A phenylalanine on a surface loop, with a pair of arginines nearby, is the most distinctive residue of this site on cytochrome c oxidase subunit II from Methylococcaceae. The sequence used may be just one domain of the protein, and the binder is a helical minibinder of 71 residues.

Target: MKGRLLIASLLALLLETNASYAETASAADVPVISIKASRFLYQPNKIVLKKGQTVVLEIESLDRLHGFAIPELGVRAEATPGQKIRLSITPTKTGSFMFYCDIFCGSGHEEMAGAIIVES

Starting design: SELMQDLQRHFTRVGGSPEEKAKLSAILDAHVRGGYQALTDAQLDNMVEIARSDPELAARHEARAAAVKQR

Predicted structure:
């Protein structure tokens, strides 16, 4: 009469051990793209992404306050020295989308730009 | 520095003449090289004039001066 109870206890142990094989490849594996702003450029100034790919843009300045704007993707941040700003983006359209400095930063400000290339 | 960031944001918001743009560019370049000590007296006077000309900057400039006194 108690043999079914012992089988149930063994099945519960097996379930606990099976759960220990869950993959650790979670949201923590989102690619991080480091972008350095300085007078008067971004490094890198060309970034290639896939449509539907979630990435984190990590932006910092090497010298002073710079803007970082990608209007066609609805992205805007400020880069100051000593602070890393992280933005999660998932592009929904293919194409070439300009990013640029939108805070006056000096004589080369108007040329301070780059591109996000989104491929299918 | 907060004041330099405030000057950058102010000029971005309101714009200015080509002469004002060039003066602020030179101030920003000098400050990157050596902080406030790298600015000439004329450049410091230009900063004060810019800050005084905008009520938002003037308010922050006065608050910054008060904060420096408390250090």
């Amino acid at each position: 009469m108690k043999g079914r109870l012992l089988i149930a206890s063994l099945l519960a142990l097996l379930l606990e051990t099976n759960a220990s094989y869950a993959e650790t490849a979670s949201a923590a594996d989102v690619p991080v793209i480091s972008i350095k702003a300085s007078r008067f450029l971004y490094q890198p100034n060309k970034i290639v992404l896939k449509k539907g790919q979630t990435v984190v843009l990590e932006i910092e300045s090497l010298d002073r306050l710079h803007g970082f704007a990608i209007p066609e993707l609805g992205v805007r941040a400020e880069a100051t020295p000593g602070q890393k700003i992280r933005l999660s983006i998932t592009p929904t359209k293919t194409g070439s989308f300009m990013f640029y400095c939108d805070i006056f930063c000096g004589s080369g400000h108007e040329e301070m730009a780059g591109a996000i290339i989104v491929e299918s | 520095s907060e004041l330099m960031q405030d000057l950058q944001r102010h000029f971005t918001r309101v714009g200015g003449s080509p002469e004002e743009k060039a003066k602020l560019s030179a101030i920003l370049d000098a400050h990157v090289r050596g902080g406030y000590q790298a600015l000439t007296d004329a450049q410091l006077d230009n900063m004060v004039e810019i800050a005084r000309s905008d009520p938002e900057l003037a308010a922050r400039h006065e608050a910054r001066a008060a904060a420096v006194k408390q250090r």

All structures and outcomes here come from computational prediction, not measurement. At the start, binder helices 1 and 2 surround that phenylalanine, the target's F104. Helix 1 also reaches target L65, E78 and I103, while helix 2 meets R39, R64 and E110. Each trial makes changes to the best design so far and is compared with it.

Trial 1 makes the binder changes F11->L and D29->W, and the predicted binding outlook is strongly negative. F11 in helix 1 ordinarily rests against target F104, and D29 in helix 2 forms a salt bridge with target R39. The variant has no reliable pose, and losing either the aromatic ring or the charge could be responsible.

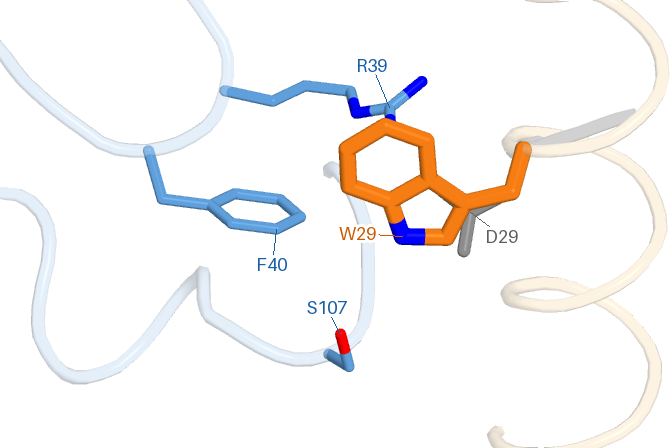
D29->W, overlaid on the earlier pose near target R39, F40 and S107, with the old side chain gray, the new one orange and target residues blue. These views use one predicted model apiece and draw its polar contacts as dashes; the text counts only contacts that most of the models share.

With D29->Y and H31->W in trial 2, the binder is expected to bind far less tightly. These helix 2 changes remove the acid paired with target R39 and the histidine that hydrogen-bonds to target R64. No dependable complex emerges, perhaps because bulky rings are poor substitutes for these polar partners.

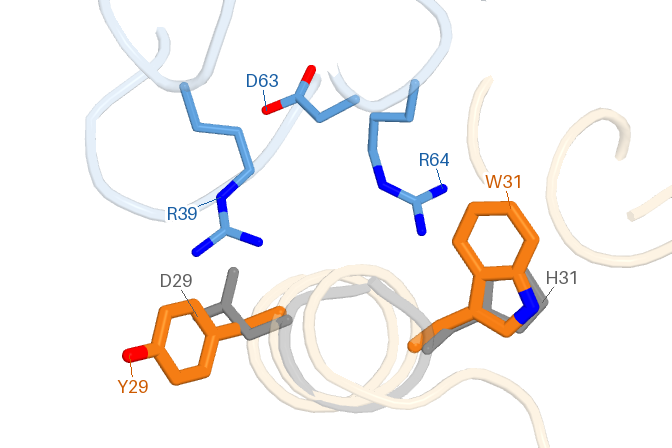
D29->Y and H31->W, overlaid on the earlier pose beside target R39, D63 and R64.

If the binder takes K21->L and V32->W, as in trial 3, it is predicted to bind much less strongly. In helix 2, K21 lies along target F104 and pairs with E110, while V32 touches both target arginines. Leucine cannot form the salt bridge and tryptophan may crowd the arginines, but the pose is too uncertain to tell.

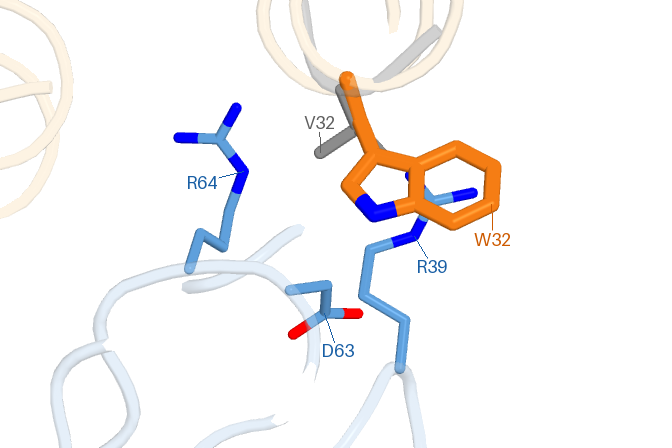
V32->W, overlaid on the earlier pose near target R39, D63 and R64.

Once trial 4 puts T12->L and D29->M in the sequence, computed affinity is far lower. T12 in helix 1 contacts target I103 and hydrogen-bonds to the F104 backbone. Leucine lacks its hydroxyl, methionine lacks the charge of D29, and the variant finds no convincing placement.

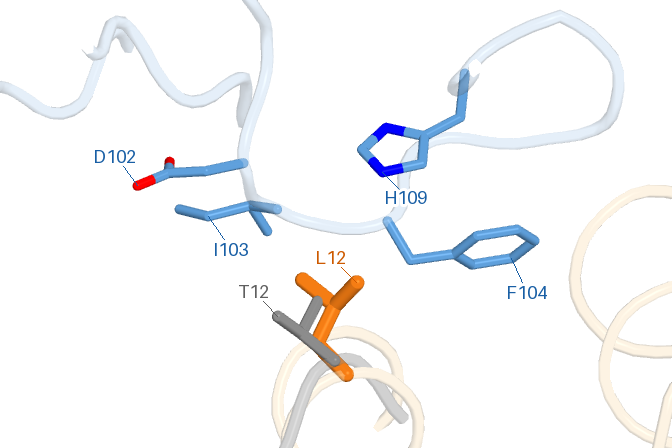
T12->L, overlaid on the earlier pose beside target D102, I103, F104 and H109.

For trial 5, Y36->F in a binder loop and A58->K in helix 4, the predicted outlook is negative. Neither position touches the target consistently, before or after, so the contacts offer no explanation.

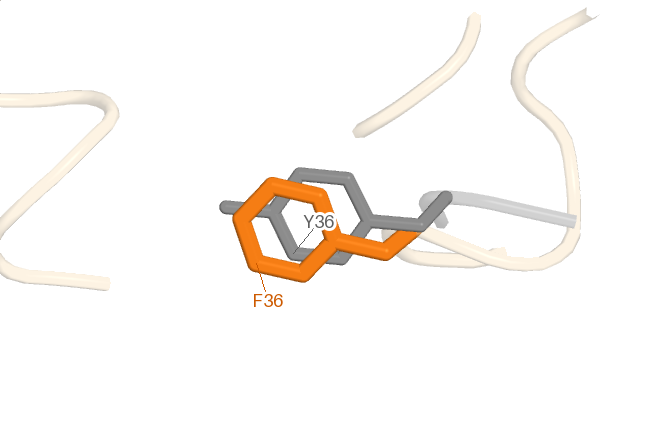
Y36->F, with no target residue near enough to draw.

With Y36->F and the binder's own R64->E in helix 4, trial 6 is expected to bind more tightly and becomes the best design so far. Neither position makes a lasting contact, and elsewhere binder H31 loses its hydrogen bond to target R64 and V32 loses touch with R39. The contacts do not explain the gain. Since trial 5 shares Y36->F, the difference presumably lies in helix 4, where added negative charge may suit the target's arginines at a distance.

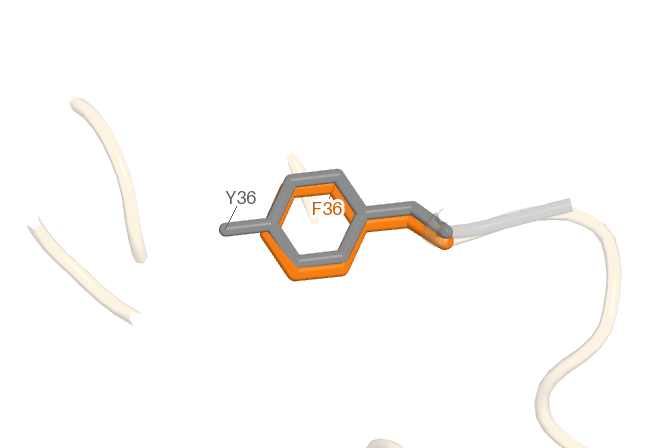
Y36->F, with no target residue within drawing range.

If this binder is edited by L28->I and V32->L in trial 7, it is predicted to bind less strongly. In helix 2, I28 keeps leucine's contacts with target F104 and C105 but loses the backbone hydrogen bond to R64. L32 touches target R64 as valine does. The pose shifts, suggesting that the altered shapes fit less comfortably.

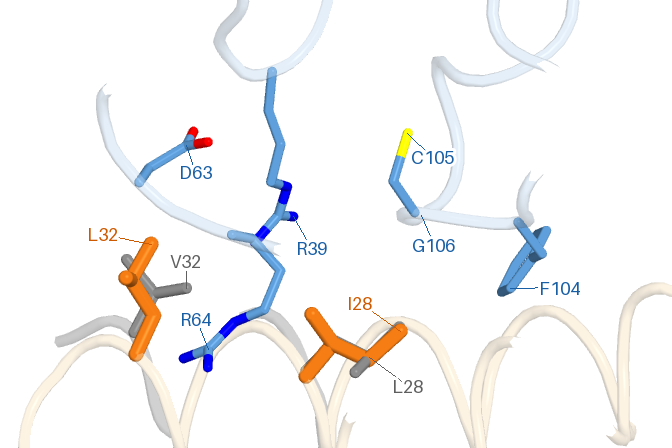
L28->I and V32->L among target R39, D63, R64, F104, C105 and G106.

Once Q8->W and S25->F are introduced in trial 8, modelled affinity falls sharply. Q8 in helix 1 hydrogen-bonds to the backbone of target L65 and F104, and S25 in helix 2 sits against target G106. Large rings probably lack room so close to the target backbone, and no pose can be trusted.

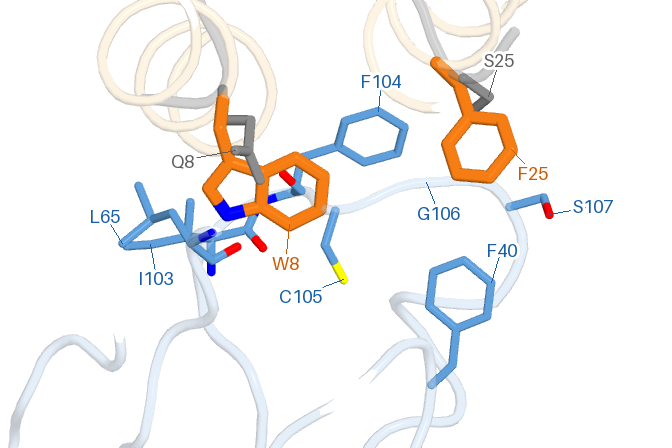
Q8->W and S25->F, overlaid on the earlier pose near target F40, L65 and I103 through S107.

Trial 9 combines V32->D with N46->D, and the predicted outlook is positive. Where valine only rests against target R64, D32 forms salt bridges with both R39 and R64. Binder Q8 and H31 also gain hydrogen bonds to R64. Position 46 in helix 3 has no steady contact either way, so D32 is the likelier cause, although it is not tested alone. Both changes are carried forward.

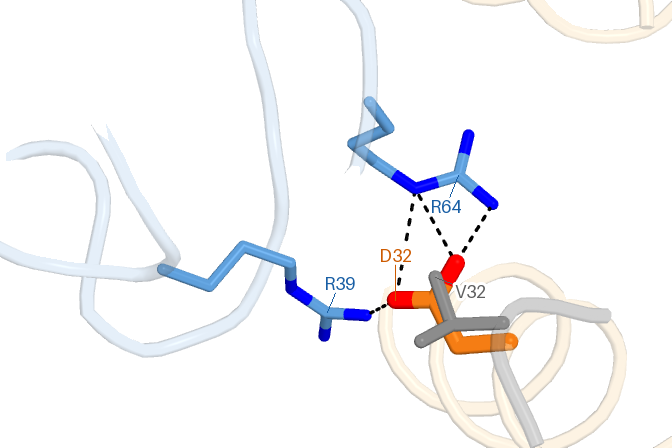
V32->D beside target R39 and R64.

With Q8->E and F11->Y in trial 10, the binder is expected to bind much less tightly. E8 makes a salt bridge with target R64 and still touches L65, but glutamine's hydrogen bonds to the L65 and F104 backbone disappear. Y11 stays against F104, while binder H31 releases R64. A charged glutamate cannot donate hydrogen bonds as an amide does, which may outweigh the new ion pair.

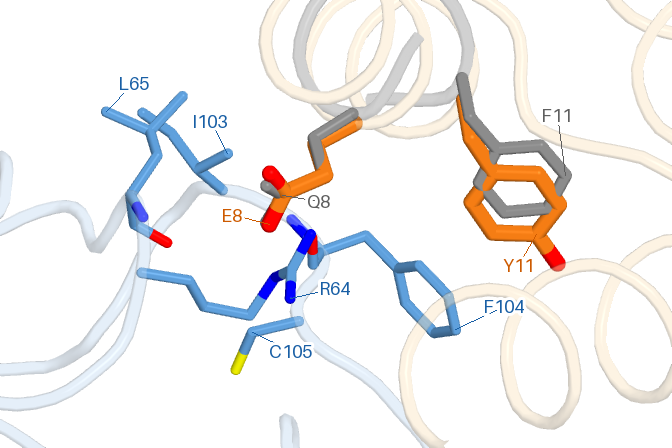
Q8->E and F11->Y near target R64, L65, I103, F104 and C105.

If Q5->Y and R9->N enter helix 1, as in trial 11, predicted binding is far weaker. Y5 keeps glutamine's contact with target L65 and adds T80. N9, however, only grazes L65 and I103, whereas arginine lies against L65 and pairs with E78. Binder S25 gains a hydrogen bond to target S107, but Q8 loses its packing with L65, L28 with F104, and H31 its bond to R64. The shorter, neutral residue at 9 plausibly loosens the interface.

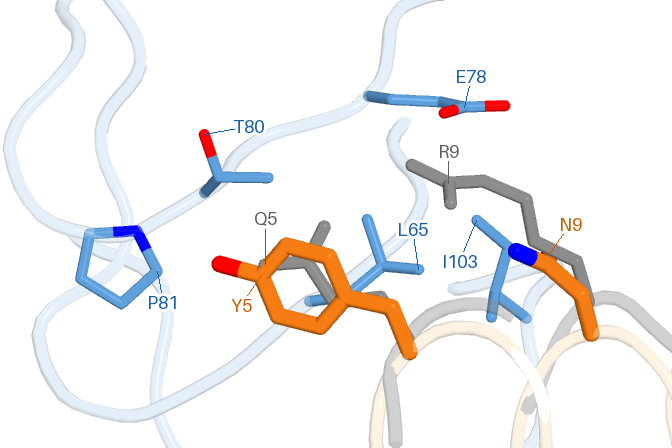
Q5->Y and R9->N near target L65, E78, T80, P81 and I103.

Once K21->A and D29->Q are present in trial 12, computed affinity is much lower and the pose is unresolved. The salt bridges to target E110 and R39 both lose their charged binder partner, and alanine lacks lysine's reach along F104. Even a polar replacement at 29 may be insufficient, though the changes cannot be separated.

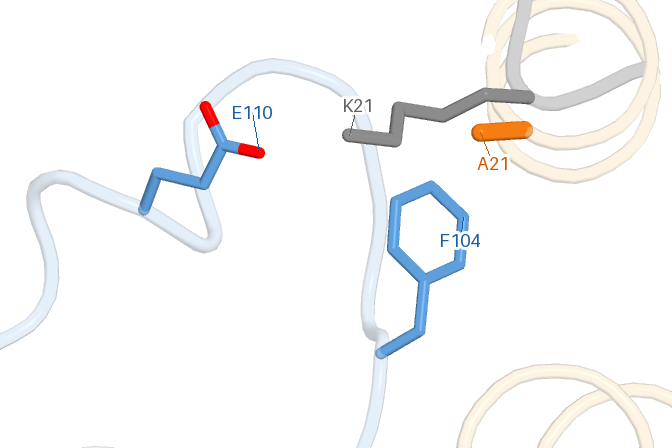
K21->A, overlaid on the earlier pose beside target F104 and E110.

For T12->S with L28->A in trial 13, the predicted outlook is positive, and both are kept. S12 preserves threonine's contact with target I103 and its hydrogen bond to the F104 backbone. A28 gives up leucine's packing against R64, F104 and C105, and its backbone hydrogen bond switches from R39 to R64. Binder D29 now pairs with target R64 as well, while Q8 and H31 lose their bonds to it. Smaller side chains may let that arginine settle nearer the acids.

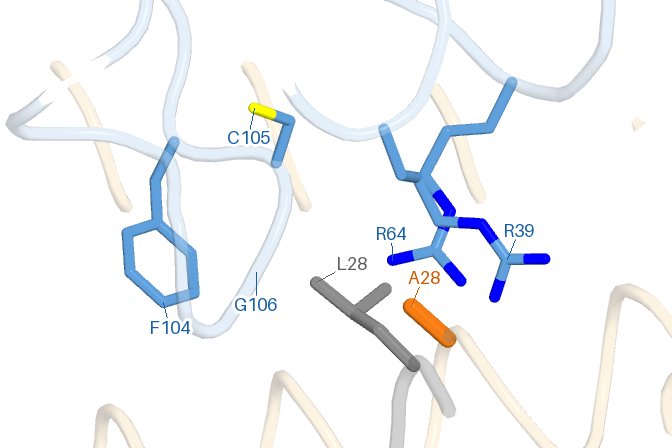
L28->A among target R39, R64, F104, C105 and G106.

With F11->H and L24->E in trial 14, binding is expected to be far less tight. H11 no longer holds steady contact with target F104, and E24 in helix 2 puts a charge against that ring in place of leucine. The binder's K21 loses its salt bridge to E110 and D29 its bridge to R64, although Q8 regains a bond to R64. F104 appears to prefer nonpolar neighbors.

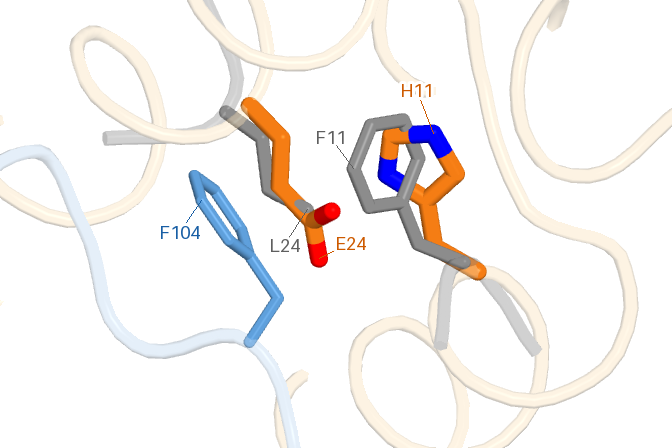
F11->H and L24->E around target F104.

If the binder receives Q5->A and A28->L in trial 15, it is predicted to bind about as strongly, and the best design so far stands. A5 still touches target L65. L28 trades the backbone hydrogen bond for packing against R64, F104 and C105. Binder Q8 and H31 bond to R64 again, but D29 loses it and D32 comes close to the like-charged target D63. These effects may cancel, so alanine at 28 is not clearly the source of the gain in trial 13.

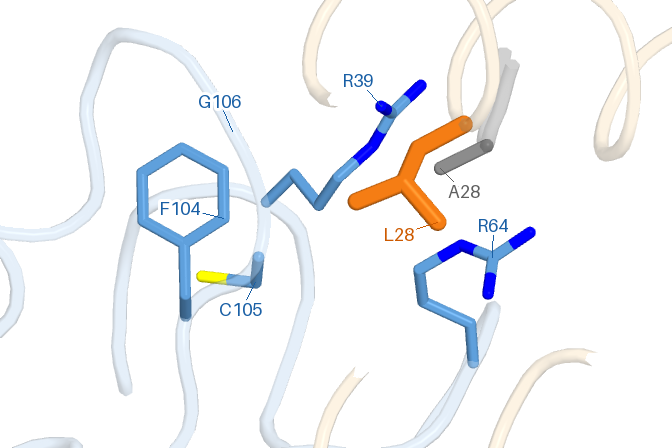
A28->L among target R39, R64, F104, C105 and G106.

Once R9->N and F11->M are made in trial 16, modelled affinity drops steeply, with no credible pose. Asparagine cannot replace arginine's salt bridge to target E78, and methionine, though nonpolar, offers target F104 no ring. Either loss could matter.

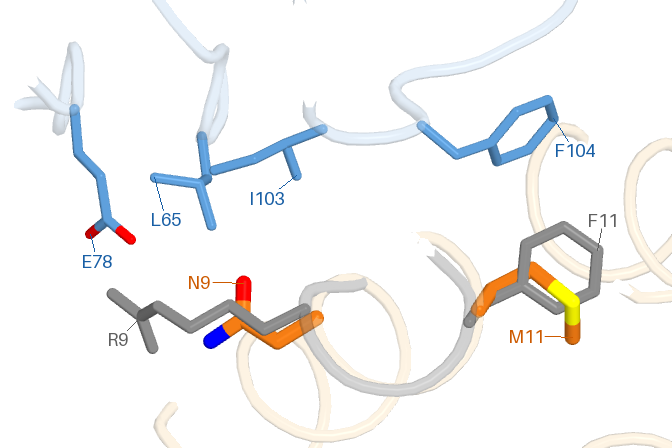
R9->N and F11->M, overlaid on the earlier pose near target L65, E78, I103 and F104.

Trial 17 pairs L24->F with D32->Q, and the predicted outlook is strongly negative. Glutamine removes the charge that engages target R39 and R64, while phenylalanine may be too large for leucine's place against F104. No well-defined complex forms, leaving both explanations open.

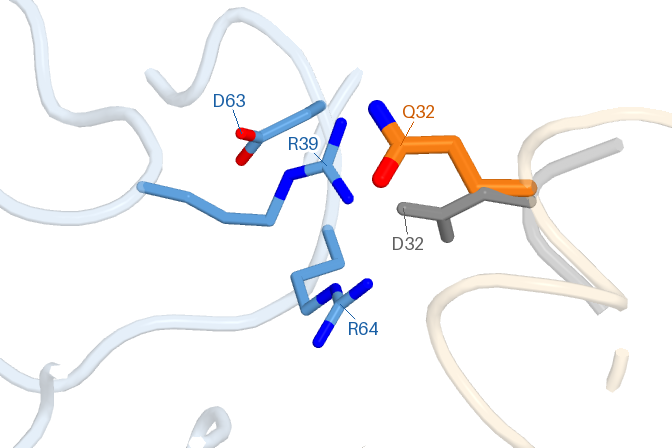
D32->Q, overlaid on the earlier pose beside target R39, D63 and R64.

The best design overall comes from trial 13 and carries T12->S, L28->A, V32->D, Y36->F, N46->D and R64->E. Its interface is modelled with confidence, and it is predicted to bind far better than the starting design.

Final design: SELMQDLQRHFSRVGGSPEEKAKLSAIADAHDRGGFQALTDAQLDDMVEIARSDPELAARHEAEAAAVKQR

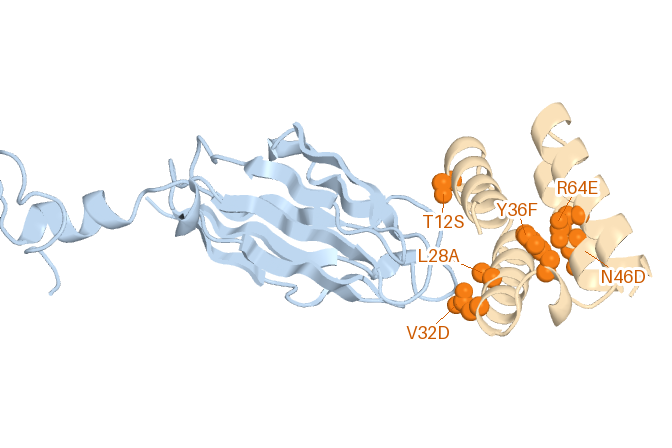
The whole final complex, with the target pale blue, the binder pale orange and the side chains that differ from the start as orange spheres.

Because every trial pairs changes, preferences at single positions remain inferences. The predictions favor a nonpolar surround for target F104, supplied by binder F11, L24 and the stem of K21. They favor acids at binder 29 and 32 facing target R39 and R64, and long basic side chains at 9 and 21 reaching target E78 and E110. Along the target backbone, they favor an amide at 8, a small hydroxyl at 12 and a small residue at 25. Positions 5 and 28 appear more forgiving, with alanine tolerated at either.

The predictions argue against neutralizing the salt bridges, placing polar groups against F104, trading the backbone hydrogen bonds of Q8 for a charge, or putting bulky rings beside the target's arginines and loop backbone.